# A minibinder against an Amycolatopsis STAS domain

A loop phenylalanine stood out at this site on the STAS domain-containing protein from Amycolatopsis, with acidic residues and leucines nearby. The binder was a 69-residue miniprotein. All structures and outcomes here were predicted by a model, and none was tested experimentally.

Target: MTEDQWLPLSGSVVETIIQLHVRKEPGATVVSVEGEVDLLTAPRLAAVLTEQADGPAGLLVADLSTVDFFGAAGLEALAQAQRRAVRAGVSFRLVAGPQVRRLLSLLQSEQPLHVYESLAEAIG

Starting binder: PRYRFNGSYEIFKELLLDYALYYGMYYEEVKELVENYEEDVDEILENLPDYYKRRFIRFLIRRGLLEEV

Structure prediction before any mutation:
């Protein structure tokens, strides 16, 4: 147990850096992300997204429009969530601003992510 | 000033490269800096451009990963 604590931040520190809000709407589950997603906080993002990835609504939306920082570990968390959603037959969509969209284009995902400019567009 | 990094060098390197990529920092120059001073956190930090050095140091301090000694 002590060896594992050298990598991940404590739960209270993580909560000061990243905030995740899950909303269940007709036809979609929306996970809104605020703050900073990096190597140290991305495991929390991955856990929440994969927990929601096989929900009954058939659509999972990760809303990244208000993030302050998004690193490569965040992309891996999104890829993990997408893989889980694909296995469950659930559509996975992103809402992202220009900087996250630039990172997506630079880092070239193995599976394309469906990215929208607004939540209204992502839901439909 | 001298700093103590409270984590593995691999964590330091990954956070720095992520930071440079996200903020449009001179990614190739930062990558060369990491290669030139591998594992020498103080030299890497000292040789970052001043604007990015200050912001990255604050980013690490906020996470409890860096402290001034």

Every step mutated the best design so far and was compared with it.

## The F69 patch and the acidic loop

The first step, Y22M, replaced a tyrosine in the binder's first helix that lay against target D68, F69, F70, Q99 and L103 and hydrogen-bonded to Q99 and, through its backbone, to R102. In silico, the mutation lowered affinity. The variant could not be placed reliably, perhaps because methionine offers neither a flat ring nor a polar tip.

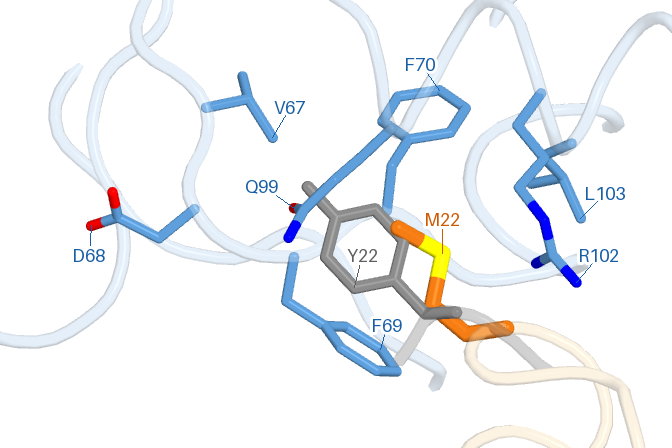
Y22M near target D68, F69, F70, Q99 and L103, with the old side chain gray, the new one orange and target residues blue. Throughout, dashed lines are the polar contacts of just the one model drawn; the discussion ignores those that don't recur across predictions.

R63N removed an arginine in the binder's fourth helix that touched target I17 and L40 and formed salt bridges with E36 and D38. The variant was expected to bind less well than the starting design. Its position was uncertain, but a short, neutral asparagine would be a poor partner for those carboxylates.

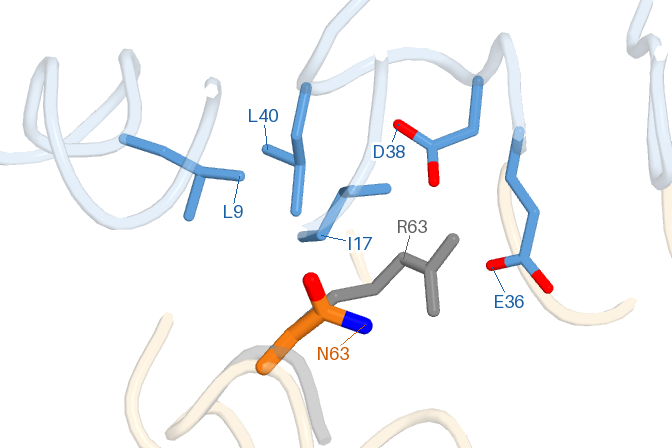
R63N, laid onto the earlier design's pose, near target I17, E36, D38 and L40.

Y22L returned to the binder tyrosine lying against target F69 and its neighbors. The predicted outcome was a less stable complex. Again no dependable arrangement emerged, suggesting that hydrophobicity alone was not enough here.

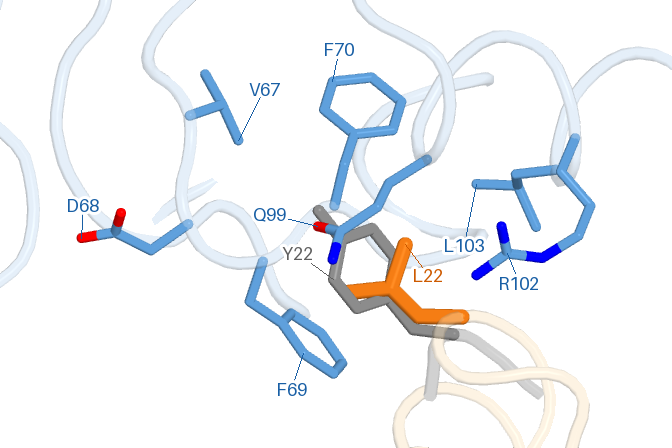
Y22L near target D68, F69, F70, Q99 and L103.

## Around L40 and the F69 loop

L65M changed a binder loop leucine that rested on target L40. Affinity was estimated to be close to that of the starting design, which was kept. Methionine is similar in size and greasiness, though an uncertain placement left that explanation tentative.

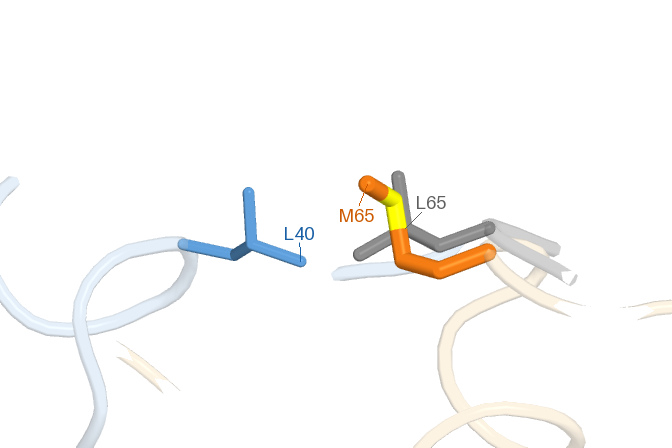
L65M beside target L40.

L65F put a ring at the same contact with target L40. In silico, this reduced affinity. The binding mode was unresolved, but a rigid ring may fit less easily than leucine or methionine.

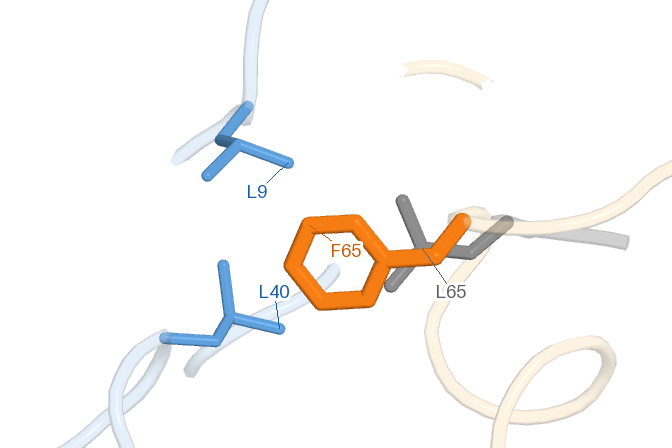
L65F near target L9 and L40.

Y22W enlarged the binder ring that covered target D68, F69, F70, Q99 and L103. The variant was expected to surpass the starting design in binding, and it became the best design so far. Tryptophan kept that packing, reached V100, and hydrogen-bonded to the backbone of D68, while its own backbone bonded to Q99. Elsewhere, binder Y23 lost its bond to the D68 backbone and binder S8 met target D4. A broad ring with a hydrogen-bond donor probably suited this partly polar patch, which would also explain methionine and leucine.

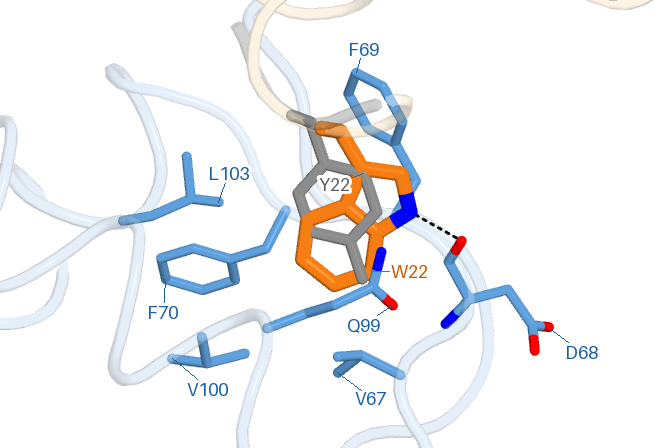
Y22W near target D68, F69, F70, Q99, V100 and L103.

D18T altered a first-helix aspartate that sat against target F69 and G71 and hydrogen-bonded to the backbone of A72. The complex was predicted to be greatly destabilized. No reliable structure resulted, but A72 lies at the start of a helix, where a carboxylate can cap exposed amides. Threonine, shorter and uncharged, would probably do that poorly.

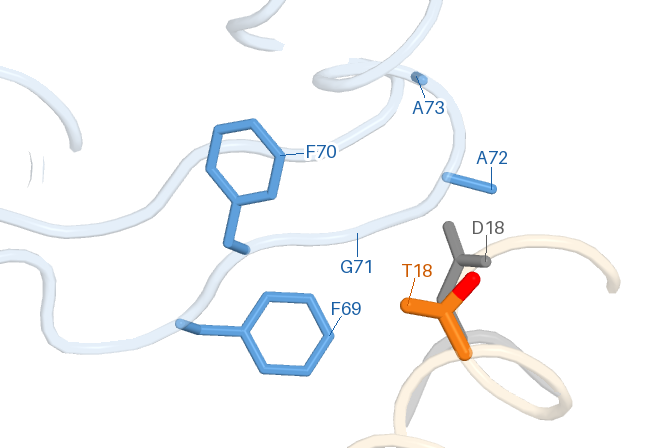
D18T near target F69, F70, G71, A72 and A73.

## The L39 surface and the rim

L15F changed a first-helix leucine that only grazed target D38 and L39. Affinity was estimated to be much higher, and the mutation was carried forward with W22. The phenylalanine settled against D38, L39 and L40, while binder S8 let go of target D4. The larger side chain apparently filled space that leucine had left open.

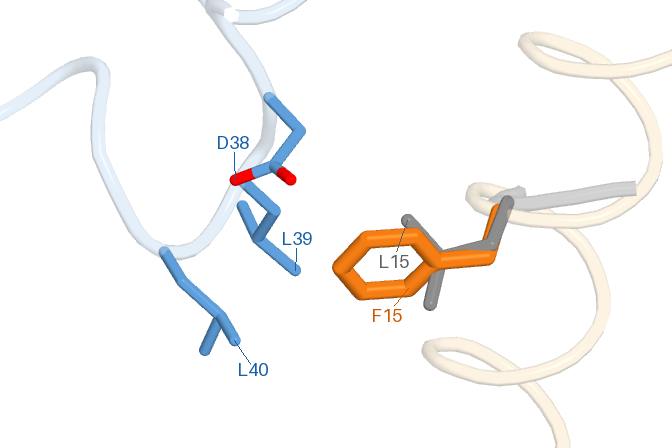
L15F near target D38, L39 and L40.

E14R reversed the charge of a binder residue leaning on target L39. In silico, affinity hardly moved, and the mutation was not kept. Arginine also leaned on L39, so the contact probably relied on the aliphatic stem both residues share.

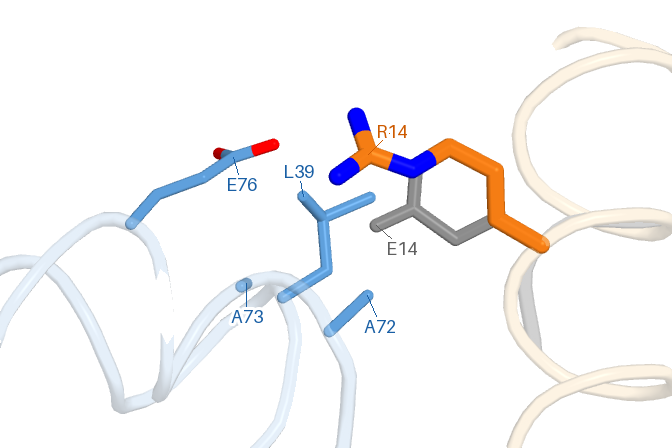
E14R near target L39, A72, A73 and E76.

The next step combined R4N, F59W, R62K and L65R. Binder R4 had formed a salt bridge with target D4, F59 had touched F69, and L65 had touched L40. Binder R62 had paired with target E36 and hydrogen-bonded to the T16 backbone. The variant was expected to bind far less well than the best design so far. N4 and K62 held no lasting contacts, R65 shifted to target W6, and W59 stayed on F69 while bonding to E36. The lost salt bridges and L40 packing may have outweighed that new bond, but no single mutation could be blamed.

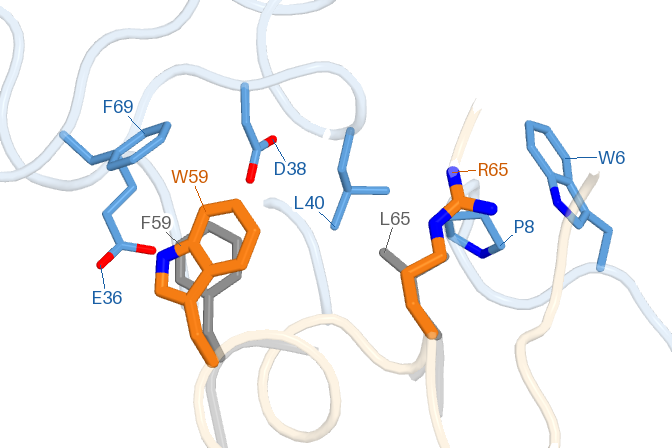
L65R and F59W near target W6, E36, D38, L40 and F69.

R62N changed only the binder arginine that held target E36 and the T16 backbone. The computed effect was to destabilize the complex. Asparagine made no persistent contact, just as lysine had made none, suggesting that arginine's reach and multiple donors mattered beyond its charge.

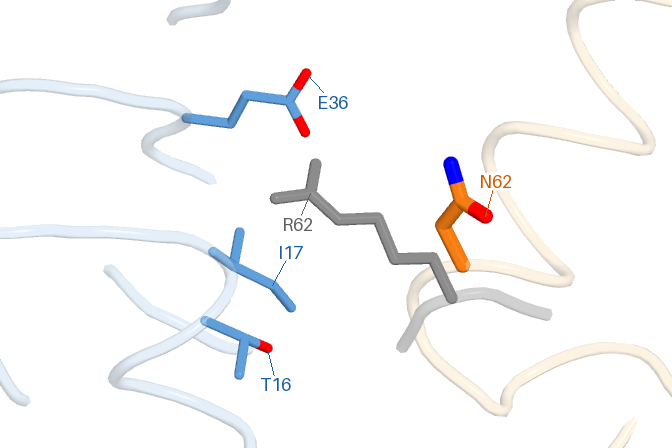
R62N near target T16, I17 and E36.

## Across the face, from W6 to L107

F15H, W22V, G64I and L65W came together. Binder F15 had covered target D38, L39 and L40, W22 had filled the F69 patch, G64 had brushed W6, and L65 had rested on L40. Estimated affinity fell far below that of the best design so far. The variant had no trustworthy placement. Losing both favored rings was a plausible cause, although the mutations could not be separated.

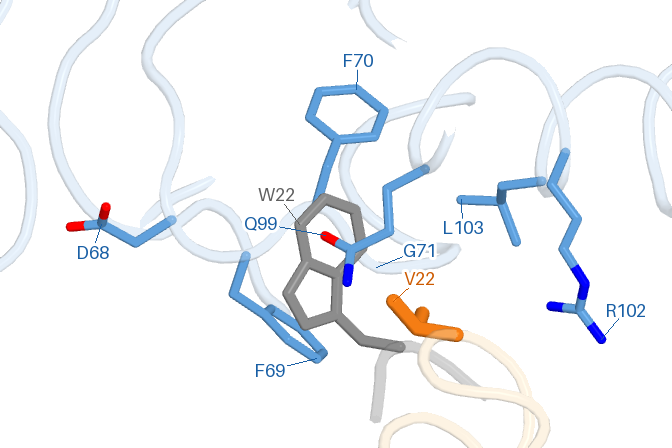
W22V near target D68, F69, F70, Q99 and L103.

N6Y replaced a binder loop asparagine that lay against target W6. In silico, affinity was essentially unaltered, and the mutation was set aside. Tyrosine only skimmed W6, so this edge contact probably contributed little.

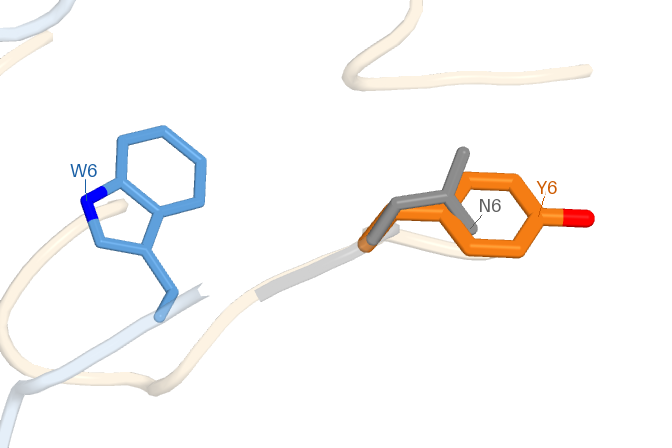
N6Y beside target W6.

G7D, E14D, D18G and R62V followed as a group. Binder G7 had lightly touched target W6, E14 had met L39, D18 had met F69, G71 and the A72 backbone, and R62 had held T16 and E36. Binding was expected to fall far short of the best design so far. The model found no convincing arrangement. The loss was consistent with the earlier single mutations at D18 and R62, though the other changes may have contributed.

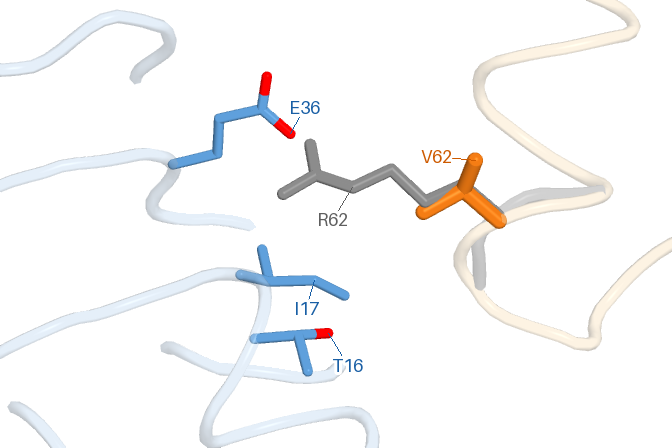
R62V, laid onto the earlier design's pose, near target T16, I17 and E36.

Y19F removed the hydroxyl from a first-helix tyrosine in glancing contact with target F69. The predicted stability of the complex was about unchanged, so the mutation was not adopted. The contact stayed marginal, and the hydroxyl seemed dispensable.

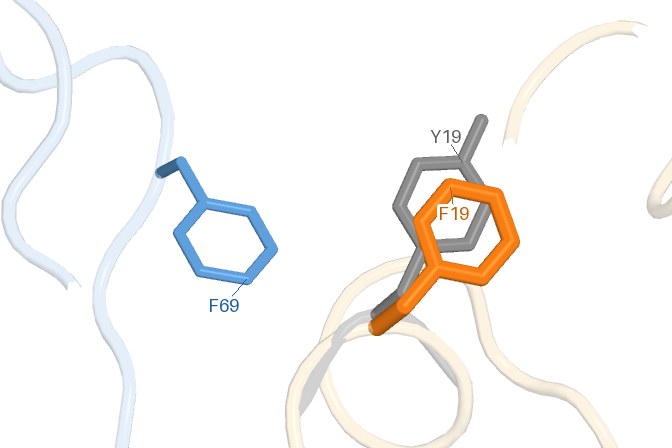
Y19F beside target F69.

N6Y, E14R and Y19F were then combined with F59M. Binder N6 had touched target W6 and E14 had touched L39, while Y19 had grazed F69 and F59 had rested on it. Affinity was estimated to be higher, and all four mutations passed into the best design so far. Y6 had no consistent partner, R14 stayed on L39, F19 still grazed F69, and M59 took over the packing on F69. The contacts did not explain the gain. F59M was never tried alone, so its effect could not be separated from that of the combination.

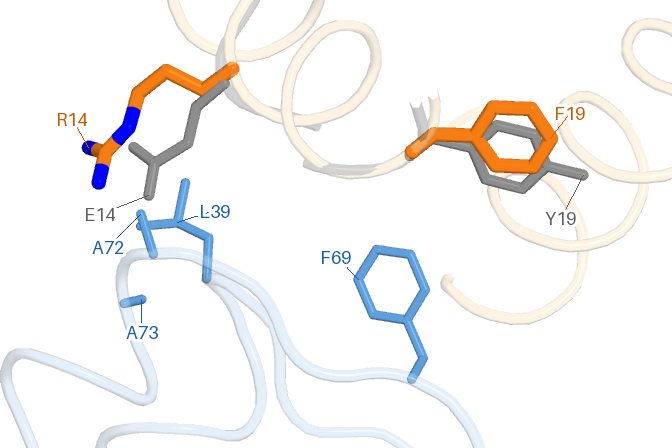
E14R and Y19F near target L39, F69, A72 and A73.

F15Q, L21H, Y23R and L65R introduced polar or charged side chains. Binder F15 had covered target D38, L39 and L40, L21 had met L103 and L107, Y23 had met F69, and L65 had met L40. In silico, affinity dropped sharply. The variant could not be positioned with confidence, and the likeliest reason was the collective loss of hydrophobic packing.

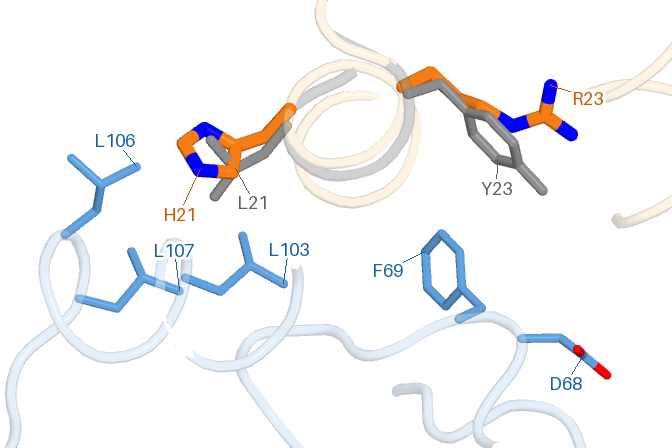
L21H and Y23R, laid onto the earlier design's pose, near target D68, F69, L103, L106 and L107.

## Away from the interface

I44V trimmed a residue in the binder's third helix that had no regular contact with the target. The variant was expected to bind about as well as the best design so far, which was retained. Valine likewise stayed clear of the target, and although binder F19 now rested on target F69, that brought no evident benefit.

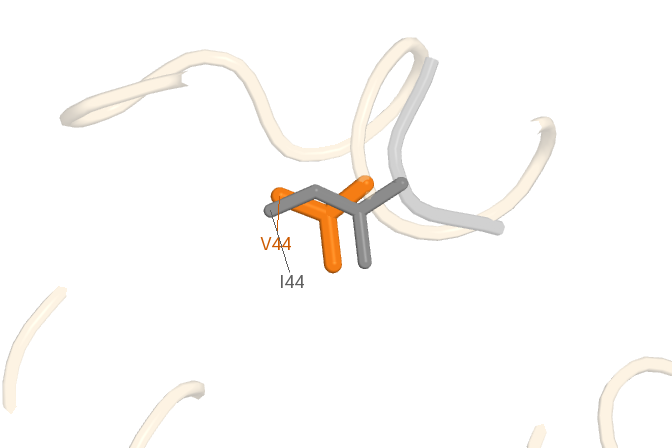
I44V, with no target residue close enough to be drawn.

## What the site asked of a binder

The best design overall carried N6Y, E14R, L15F, Y19F, Y22W and F59M. It was predicted to bind far better than the start, with a confidently modelled interface.

Final binder: PRYRFYGSYEIFKRFLLDFALWYGMYYEEVKELVENYEEDVDEILENLPDYYKRRFIRMLIRRGLLEEV

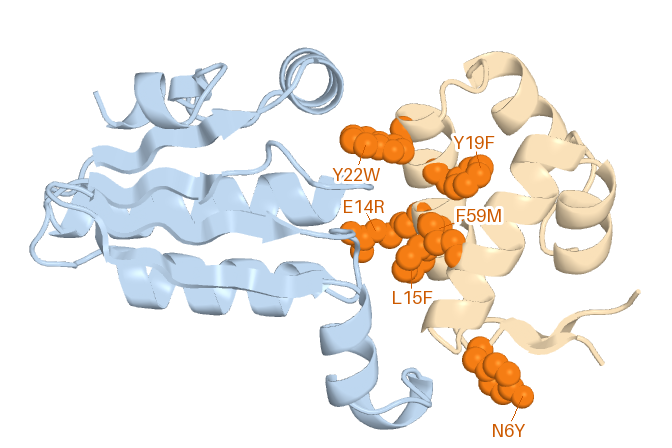
The whole final complex, with the target pale blue, the binder pale orange and side chains that differ from the start as orange spheres.

The predictions favored two large rings on the binder's first helix: tryptophan at 22 for target F69, F70, V100, L103 and the D68 backbone, and phenylalanine at 15 for D38, L39 and L40. Between them, they favored aspartate at 18, facing the A72 backbone. On the fourth helix they favored arginines at 62 and 63, both paired with target E36 and the latter also with D38.

Binder I11, L21, Y23, M59 and L65 completed the hydrophobic packing, although only position 65 was probed alone, and there leucine or methionine was preferred to phenylalanine. Positions 6, 14, 19 and 44 tolerated the single mutations tried. The predictions argued against aliphatic residues at 22, giving up D18, shortening either arginine, and making several hydrophobic contacts polar at once.